Interviewer: The target is thioredoxin.
Target sequence: MINLTNENFNELISQGVVLVDFSASWCGPCRMLSPILEELSKDSTLKVIKVDVDLHNNLAQQYTIMSVPTLMLFKDGKTISQKSGFMSLEDLQSWIKSSI
Starting antibody, HC (heavy chain) then LC (light chain): VH: EVQLQESGPSLVKPSQTLSLTCSVTGDSDSAYYLSWIRKFPGNKLEYMGYIGLRGSTFYHPSLKSRISITRDTSKNQHYLQLSSVTTEDTATYYCANMDLAYWGEGTLVTVSA VL: DIVLTQSPATLSVTPGDSVSLSCRASQSVFLSLHWYQQKSHESPRLLIKYASTLESGIPSRFSGSGSGTDFTLSINSVETEDFGMYFCQQAFQFLKTFGGGTKLEIK

Co-folded model of the target and the binder:
């Protein structure tokens, strides 16, 4: 799992299936979701990126993020689905499969 | 232990700018994130916004044109400015940490001619 | 905005009674719902965080339950110091919102 720092976000989402977690350090459910996303990221066909909304406020504004956690699924640089709130590993896997 | 204390004028005239200071003492971890909340007469609480890491801000949409939340980390102080006030801005104003677990004592600001 | 509707608006009880206060959200806030007490001339005091977690220093007669849109604060055997206002607050959105409050008063 990539914790976004100074990497180019648009390059990271440009190819393949990318799951982005918009998160915050003060968010309790975000902390509960993090280990689930680490487990999910073991799938080599899926890139998982964590974006702190207070460190990357420009991205949060660009994608109109109003709540955390917000999960956004990209395919080849385009948003194909999003969901907000905590999700189990099973629900995440089902959501991703049904969206691609 | 975190302690928060609001200060500023208790009386402001309509059309002027309301300016408050929140002084933070104790735990430095909460010095970077701070929220402002106000309580109207009649017990209605309104979240006004926060300032976060690296100075990013979030503001209540209805206040966005009039509000400014800033800080000076060297003084452990945060500032609220609310411009063009009316009598409807009369409230008790609180600063609080990001989790809203620690609140200042609150300061009543009356907007009156 | 997420609207939180608290009921009842006023609850009149005798010390020793057990009570439940309701908070309903206009959309799911999952577990990101907190409960506060505010007595006259005091700042809000956090009681319950994340629907059911008791804040340190809060008496065990307070408890919280619920998830999604429907939440309850329970007080087993109300004590005289418990009279005052109770607010729920959601922290799911950046725009945090509060319920209108329930006044717990002596009968």
């Amino acid at each position: 799992m990539i914790n976004l720092t100074n990497e180019n976000f648009n390059e990271l989402i440009s190819q393949g299936v990318v799951l982005v977690d918009f998160s915050a350090s003060w968010c309790g459910p975000c902390r509960m979701l993090s280990p689930i996303l680490e487990e999910l990221s073991k799938d080599s066909t899926l890139k998982v990126i964590k974006v702190d909304v207070d460190l990357h406020n420009n991205l949060a504004q660009q994608y109109t993020i109003m709540s955390v956690p917000t999960l956004m699924l990209f395919k080849d640089g385009k948003t194909i689905s999003q969901k907000s709130g905590f999700m189990s590993l099973e629900d995440l896997q089902s959501w991703i499969k049904s969206s691609i | 232990e975190v302690q928060l204390q609001e200060s500023g004028p208790s009386l402001v005239k309509p059309s002027q700018t309301l300016s408050l200071t929140c002084s933070v003492t104790g735990d430095s971890d909460s010095a970077y994130y701070l929220s402002w909340i106000r309580k109207f007469p009649g017990n209605k609480l309104e979240y006004m916004g926060y300032i976060g890491l690296r100075g990013s801000t979030f503001y209540h949409p209805s206040l966005k044109s009039r509000i400014s939340i800033t800080r000076d980390t060297s003084k452990n102080q945060h500032y609220l400015q609310l411009s063009s006030v009316t009598t409807e801005d009369t409230a008790t104003y609180y600063c609080a940490n990001m989790d809203l677990a620690y609140w200042g004592e609150g300061t009543l600001v009356t907007v009156s001619a | 905005d997420i609207v939180l509707t608290q009921s009842p608006a006023t609850l009149s009880v005798t010390p020793g009674d057990s009570v439940s206060l309701s908070c309903r959200a206009s959309q799911s806030v999952f577990l990101s719902l907190h409960w506060y007490q505010q007595k006259s001339h005091e700042s809000p005091r956090l009681l319950i965080k994340y629907a059911s977690t008791l804040e340190s220093g809060i008496p065990s007669r307070f408890s919280g339950s619920g998830s999604g849109t429907d939440f309850t604060l329970s007080i087993n055997s109300v004590e005289t110091e418990d009279f005052g206002m109770y607010f729920c607050q959601q922290a799911f959105q950046f725009l945090k919102t509060f319920g209108g409050g329930t006044k717990l008063e002596i009968k």
Every structure and every binding effect discussed here is computed, not measured in a laboratory. The first variant carries one mutation, LC Q93M. How does it fare?

Designer: It is predicted to boost binding, so it becomes the parent sequence. Numbering simply runs along each chain, and LC 93 sits in CDR-L3. Gln93 makes only marginal contact with the target's Met66 and Ser67, whereas Met93 packs against Met66. A plausible reason is that a flexible, nonpolar side chain suits a methionine neighbour better than a polar amide does.

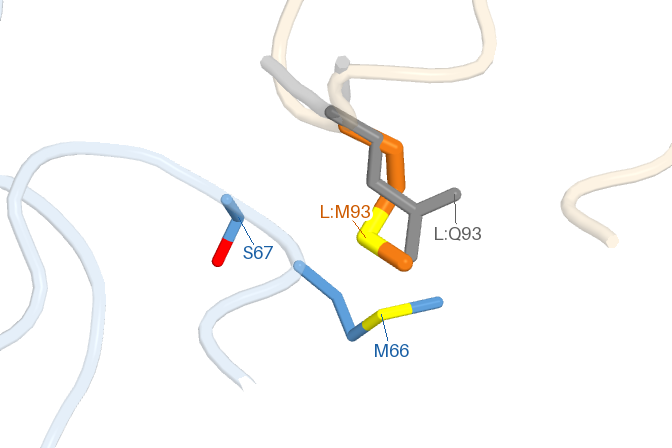
LC Q93M beside the target's Met66 and Ser67, with the old side chain in gray, the new one in orange and the target's residues in blue. Here and below, any dashes link polar atoms that lie close in one sampled model; only those that persist from model to model count as bonds in the text.

Interviewer: The next variant changes three heavy-chain residues together: HC Y33K, HC L53E and HC M98P. What happens?

Designer: This one is predicted to diminish binding greatly, and the parent sequence stays. Before the change, Tyr33 in CDR-H1 hydrogen-bonds to the target's Ser25 and packs on its Trp26. Leu53 in CDR-H2 rests against Leu55, and Met98 in CDR-H3 also covers Trp26. With the mutations, the model finds no dependable placement for any of the three. Putting charge or a rigid proline where side chains meet Trp26 and Leu55 probably costs nonpolar contact, but the three effects can't be separated.

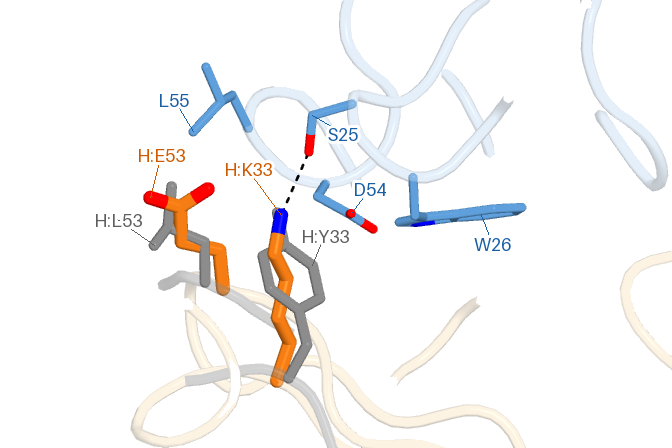
HC Y33K and HC L53E, drawn with the target's Ser25, Trp26, Asp54 and Leu55.

Interviewer: Now one mutation on each chain, HC D99E and LC L31F. What is the effect?

Designer: The pair is predicted to boost binding, and both mutations carry forward. In CDR-H3, Asp99 only grazes the target's Trp26, while the longer Glu99 forms a salt bridge with Arg31. In CDR-L1, Leu31 has no steady contact with the target, but Phe31 packs on Pro29, Met32 and Phe86. Extra reach on one side and a larger aromatic surface on the other may both help. Since they arrive together, neither can claim the gain.

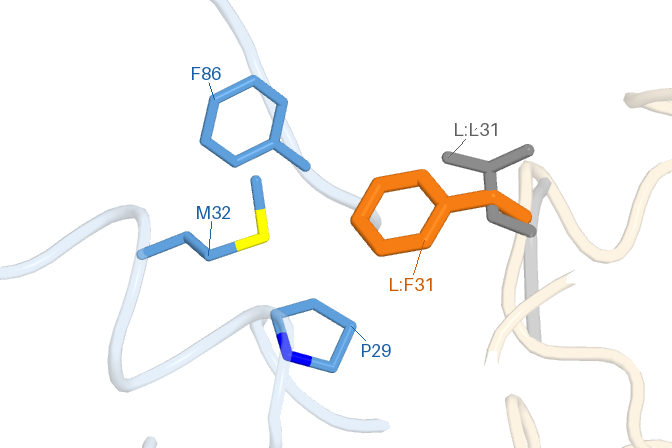
LC L31F beside the target's Pro29, Met32 and Phe86.

Interviewer: The next variant combines HC M98V, HC E99L and LC M93Q, the last restoring the original residue. Does binding change?

Designer: Yes, it is predicted to diminish binding, and the parent sequence is kept. Val98 still packs on the target's Trp26, as Met98 does. Leu99 also packs there, but the salt bridge between Glu99 and the target's Arg31 is gone. On the light chain, Gln93 returns to slight contact with Met66 and Ser67 in place of methionine's packing. The lost charge pairing and the weaker contact at Met66 are both possible causes, and the variant doesn't tell them apart.

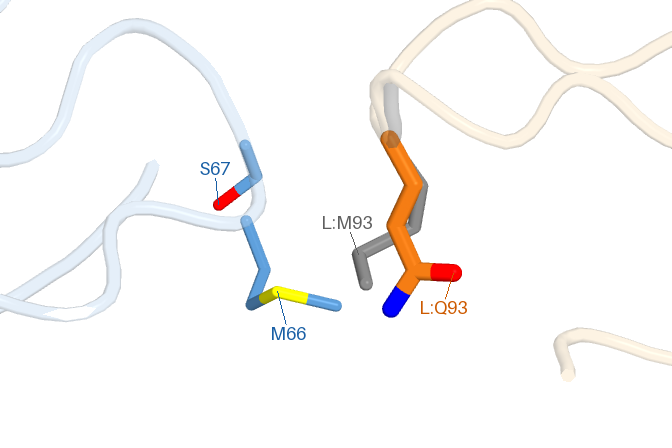
LC M93Q beside the target's Met66 and Ser67.

Interviewer: What about HC Y33R together with LC S32D?

Designer: Binding is predicted to diminish here too, so neither mutation is kept. It's an instructive result, because the new contacts look attractive. Arg33 keeps the hydrogen bond to the target's Ser25 and adds a salt bridge with Asp54, and in CDR-L1 Asp32 packs on Pro29, which Ser32 hardly reaches. What disappears is Tyr33's packing on Trp26, along with Leu53's packing on Leu55. Perhaps the new charge pairing doesn't repay the lost nonpolar contact, though the two mutations aren't tested separately.

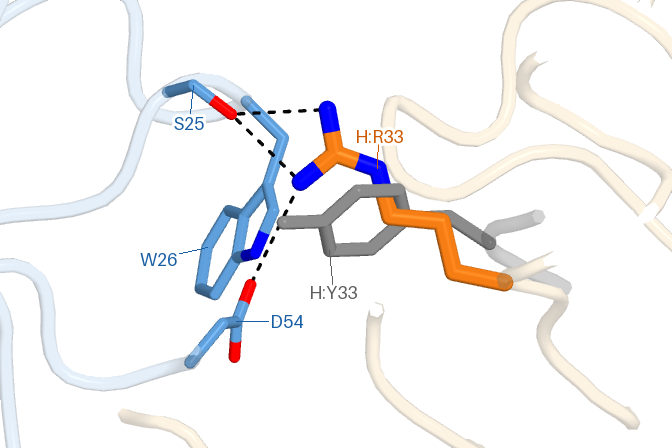
HC Y33R beside the target's Ser25, Trp26 and Asp54.

Interviewer: HC F58N is a single mutation in CDR-H2. What does it do?

Designer: It is predicted to diminish binding, and Phe58 stays. Neither Phe58 nor Asn58 has a steady contact with the target, so any effect must be indirect. In the model of the variant, the nearby Tyr50 of the heavy chain loses its hydrogen bond to the target's Asp54. Phe58 may help to support its neighbours, but the contacts alone don't establish that.

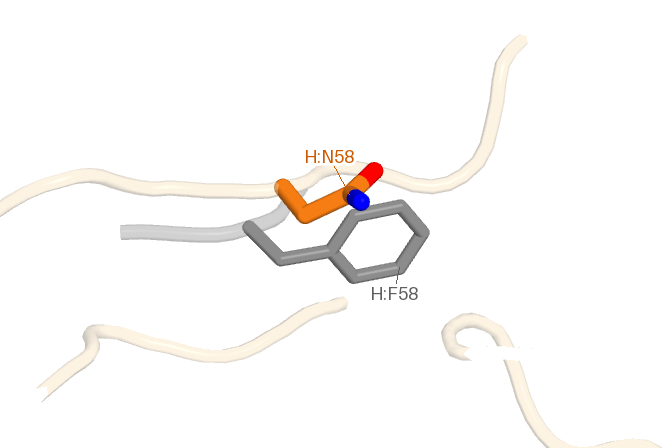
HC F58N, with no target residue close enough to be drawn.

Interviewer: Next come three light-chain mutations: LC F31L, LC F92Y and LC F94L. How does that variant do?

Designer: It is predicted to diminish binding greatly, so the three phenylalanines remain. Phe31 packs on the target's Pro29, Met32 and Phe86, and Phe92 on Ser67 and Ser84. Phe94 reaches Trp26, Val53, Ile65, Met66 and Val68, and its backbone hydrogen-bonds with the backbone of Met66. None of the replacements is placed dependably by the model. Losing aromatic surface at 31 and 94, or adding a polar hydroxyl at 92, could each contribute, and this variant can't say which matters.

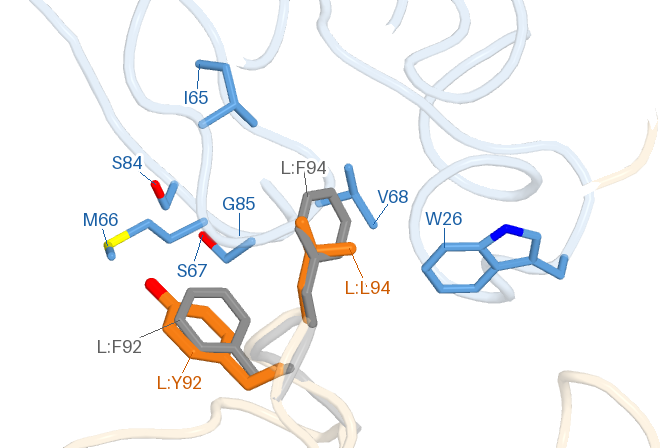
LC F94L and LC F92Y, laid onto the earlier design's pose, with the target's Trp26, Ile65, Met66, Ser67, Val68, Ser84 and Gly85.

Interviewer: And LC Y50S, on its own?

Designer: That single mutation is predicted to diminish binding greatly, and Tyr50 is retained. From CDR-L2, the Tyr50 side chain hydrogen-bonds to the backbone of the target's Gly28 and packs on Gly28 and Pro29. Ser50 manages only slight contact with Gly28. Serine keeps a hydroxyl but has no aromatic ring, so it is probably too small to replace both contacts. Because nothing else changes, the loss belongs to this position.

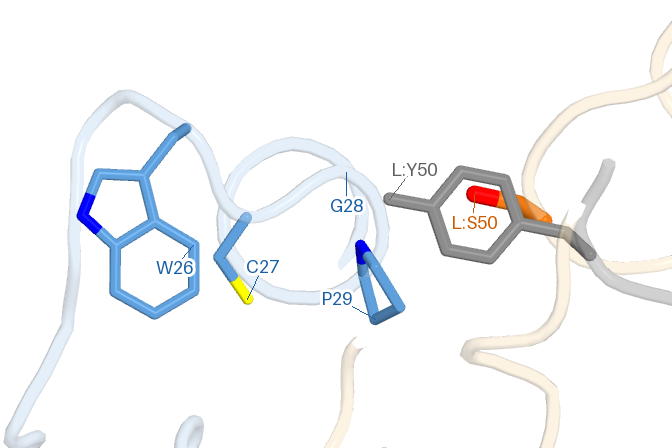
LC Y50S beside the target's Trp26, Cys27, Gly28 and Pro29.

Interviewer: The next variant joins HC S56N with LC F92L and LC F94L. What is its effect?

Designer: It is predicted to boost binding, and it becomes the parent sequence. In CDR-H2, Ser56 hydrogen-bonds to the backbone of the target's Asp54 and packs on Asn57; Asn56 hydrogen-bonds to Asp54 and packs on both residues. In CDR-L3, Leu92 keeps the packing on Ser67, gives up Ser84 and gains a backbone hydrogen bond with Val68. Leu94 holds Trp26, Met66, Val68 and the backbone bond with Met66, but not Val53 or Ile65. Leucine's nonpolar side chain seems sufficient at both positions here. The gain belongs to the set, and it shows that F94L isn't harmful in every context.

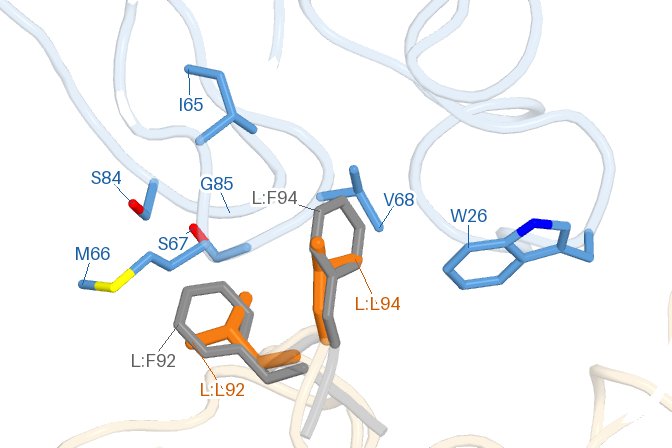
LC F94L and LC F92L beside the target's Trp26, Ile65, Met66, Ser67, Val68, Ser84 and Gly85.

Interviewer: Starting from there, what do HC N56Y and LC S32T do?

Designer: Together they are predicted to diminish binding, so Asn56 and Ser32 stay. Tyr56 still packs on the target's Asn57 but loses both the hydrogen bond and the packing at Asp54. Thr32, for its part, gains packing on Pro29. The lost polar contact with Asp54 is the likelier cause, although the variant doesn't isolate it.

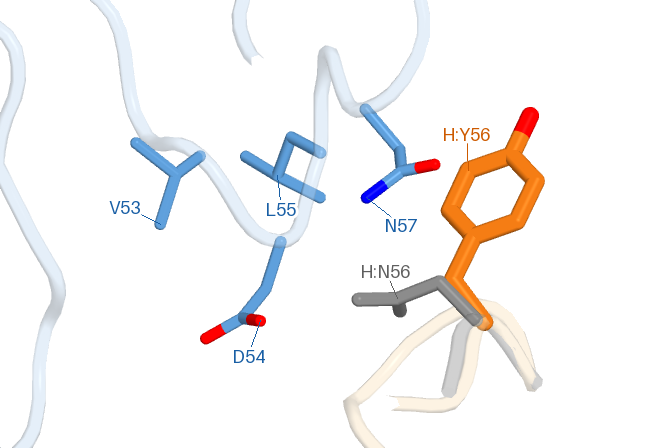
HC N56Y beside the target's Val53, Asp54, Leu55 and Asn57.

Interviewer: LC L94P changes one residue in CDR-L3. What follows?

Designer: Binding is predicted to diminish greatly, and Leu94 is kept. Leu94 packs on the target's Trp26, Met66 and Val68 while its backbone bonds with that of Met66. Pro94 has no dependable placement in the model. Proline is rigid and lacks a backbone N-H, so it is probably a poor fit where the backbone itself takes part in binding.

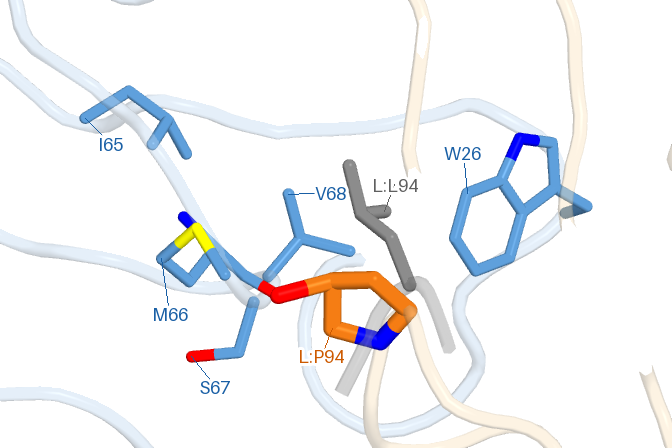
LC L94P beside the target's Trp26, Ile65, Met66, Ser67 and Val68.

Interviewer: Then LC F30G, in CDR-L1?

Designer: It is predicted to leave binding about the same, and the parent sequence stands. Phe30 packs on the target's Ser84 and Gly85, while Gly30 has no steady contact at all. Removing a whole aromatic ring at so little predicted cost suggests that this contact contributes little.

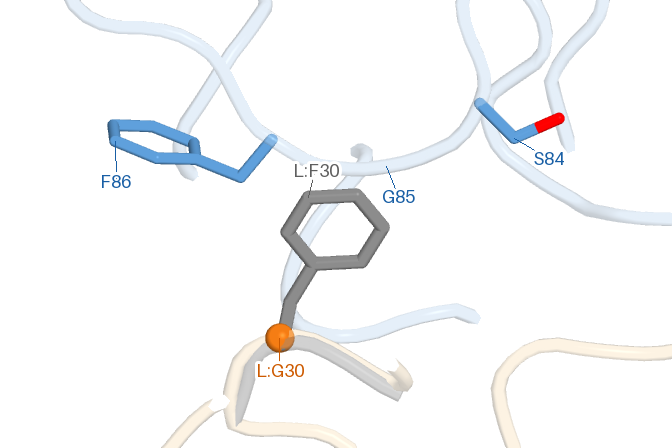
LC F30G beside the target's Ser84, Gly85 and Phe86.

Interviewer: Another triple: HC Y33W, HC R54I and LC F30L. What does the model say?

Designer: The combination is predicted to diminish binding greatly, and none of it is adopted. Trp33 only skims the target's Ser25, Trp26 and Asp54, where Tyr33 has a hydrogen bond to Ser25 and packs on the other two. Ile54 still packs on Leu55 but loses arginine's hydrogen bond to that residue's backbone. Leu30 keeps Gly85 and drops Ser84. Tryptophan is aromatic but has no hydroxyl, so the lost polar contacts at 33 and 54 may matter most; the mutations remain entangled.

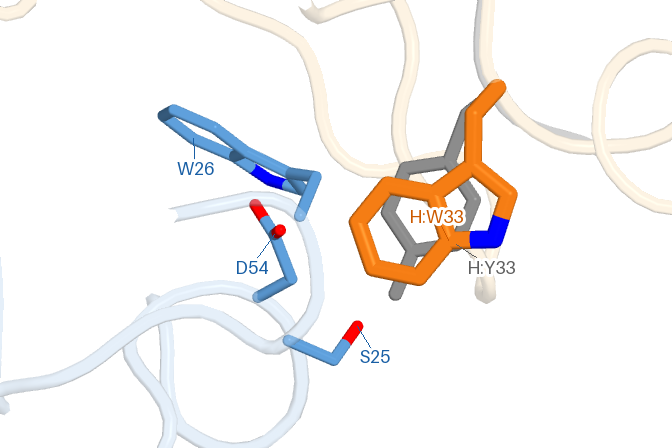
HC Y33W beside the target's Ser25, Trp26 and Asp54.

Interviewer: And HC A31S, a small change in CDR-H1?

Designer: Binding is predicted to be essentially unchanged, so Ala31 remains. Neither alanine nor serine touches the target steadily here, which fits a neutral result.

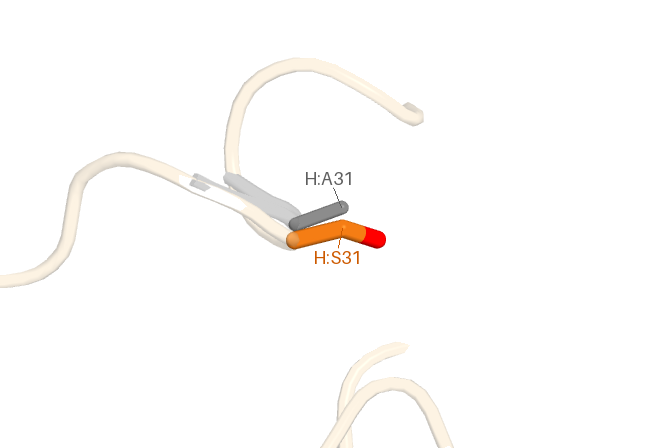
HC A31S, with no target residue close enough to be drawn.

Interviewer: What about HC E99Q, LC S32G and LC L92H together?

Designer: They are predicted to diminish binding, and the parent sequence is unchanged. Glu99 now packs on the target's Trp26, and Gln99 only brushes it. Gly32 loses Ser32's faint contact with Pro29. His92 gains packing and a hydrogen bond at Ser84 but loses Leu92's backbone bond with Val68. The new polar contact evidently doesn't rescue the set, and the contacts don't show which mutation costs most.

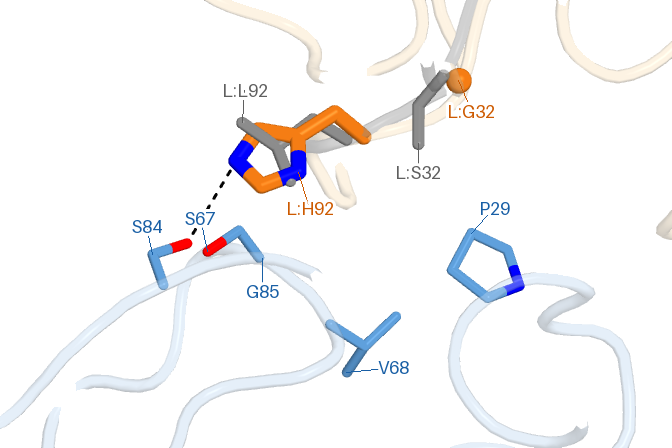
LC L92H and LC S32G beside the target's Pro29, Ser67, Val68, Ser84 and Gly85.

Interviewer: Which sequence is best overall?

Designer: The variant with HC S56N, LC F92L and LC F94L, which also carries LC Q93M, HC D99E and LC L31F. Compared with the starting antibody, it is predicted to boost binding greatly.
Final HC and LC: VH: EVQLQESGPSLVKPSQTLSLTCSVTGDSDSAYYLSWIRKFPGNKLEYMGYIGLRGNTFYHPSLKSRISITRDTSKNQHYLQLSSVTTEDTATYYCANMELAYWGEGTLVTVSA VL: DIVLTQSPATLSVTPGDSVSLSCRASQSVFFSLHWYQQKSHESPRLLIKYASTLESGIPSRFSGSGSGTDFTLSINSVETEDFGMYFCQQALMLLKTFGGGTKLEIK

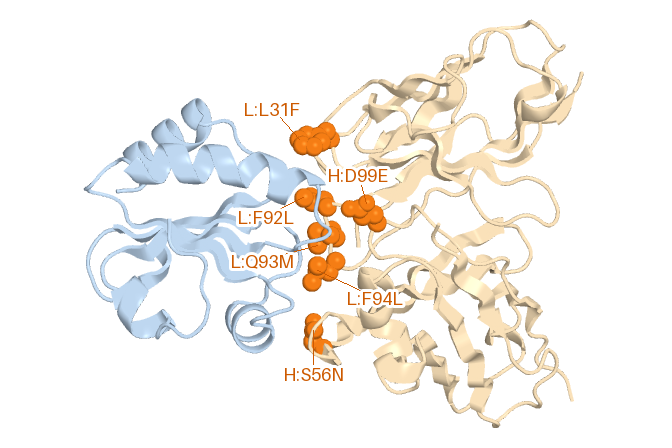
The whole final complex, with thioredoxin in pale blue, the antibody in pale orange and the side chains that differ from the start as orange spheres.

Interviewer: So what does thioredoxin want from a binder?

Designer: The predictions favour nonpolar side chains around the target's Trp26 and Met66: methionine at HC 98 and LC 93, and leucine at LC 94, where proline is strongly disfavoured. They also favour tyrosine at LC 50, which both packs and hydrogen-bonds near Gly28 and Pro29; serine there is the clearest single loss. At HC 33, tyrosine looks best, since lysine, arginine and tryptophan all appear in weaker variants, though always with other mutations.

Along the target's Asp54 to Asn57 stretch, the favoured set is Tyr50, Leu53, Arg54 and Asn56 on the heavy chain, mixing polar and nonpolar contact. Phenylalanine at LC 31 and glutamate at HC 99 look useful, but neither is tested alone, and glutamate's salt bridge with Arg31 is absent from the final model. LC 30 and HC 31 appear tolerant. The main thing to avoid is trading nonpolar packing on Trp26 for charge, even when a new salt bridge looks appealing.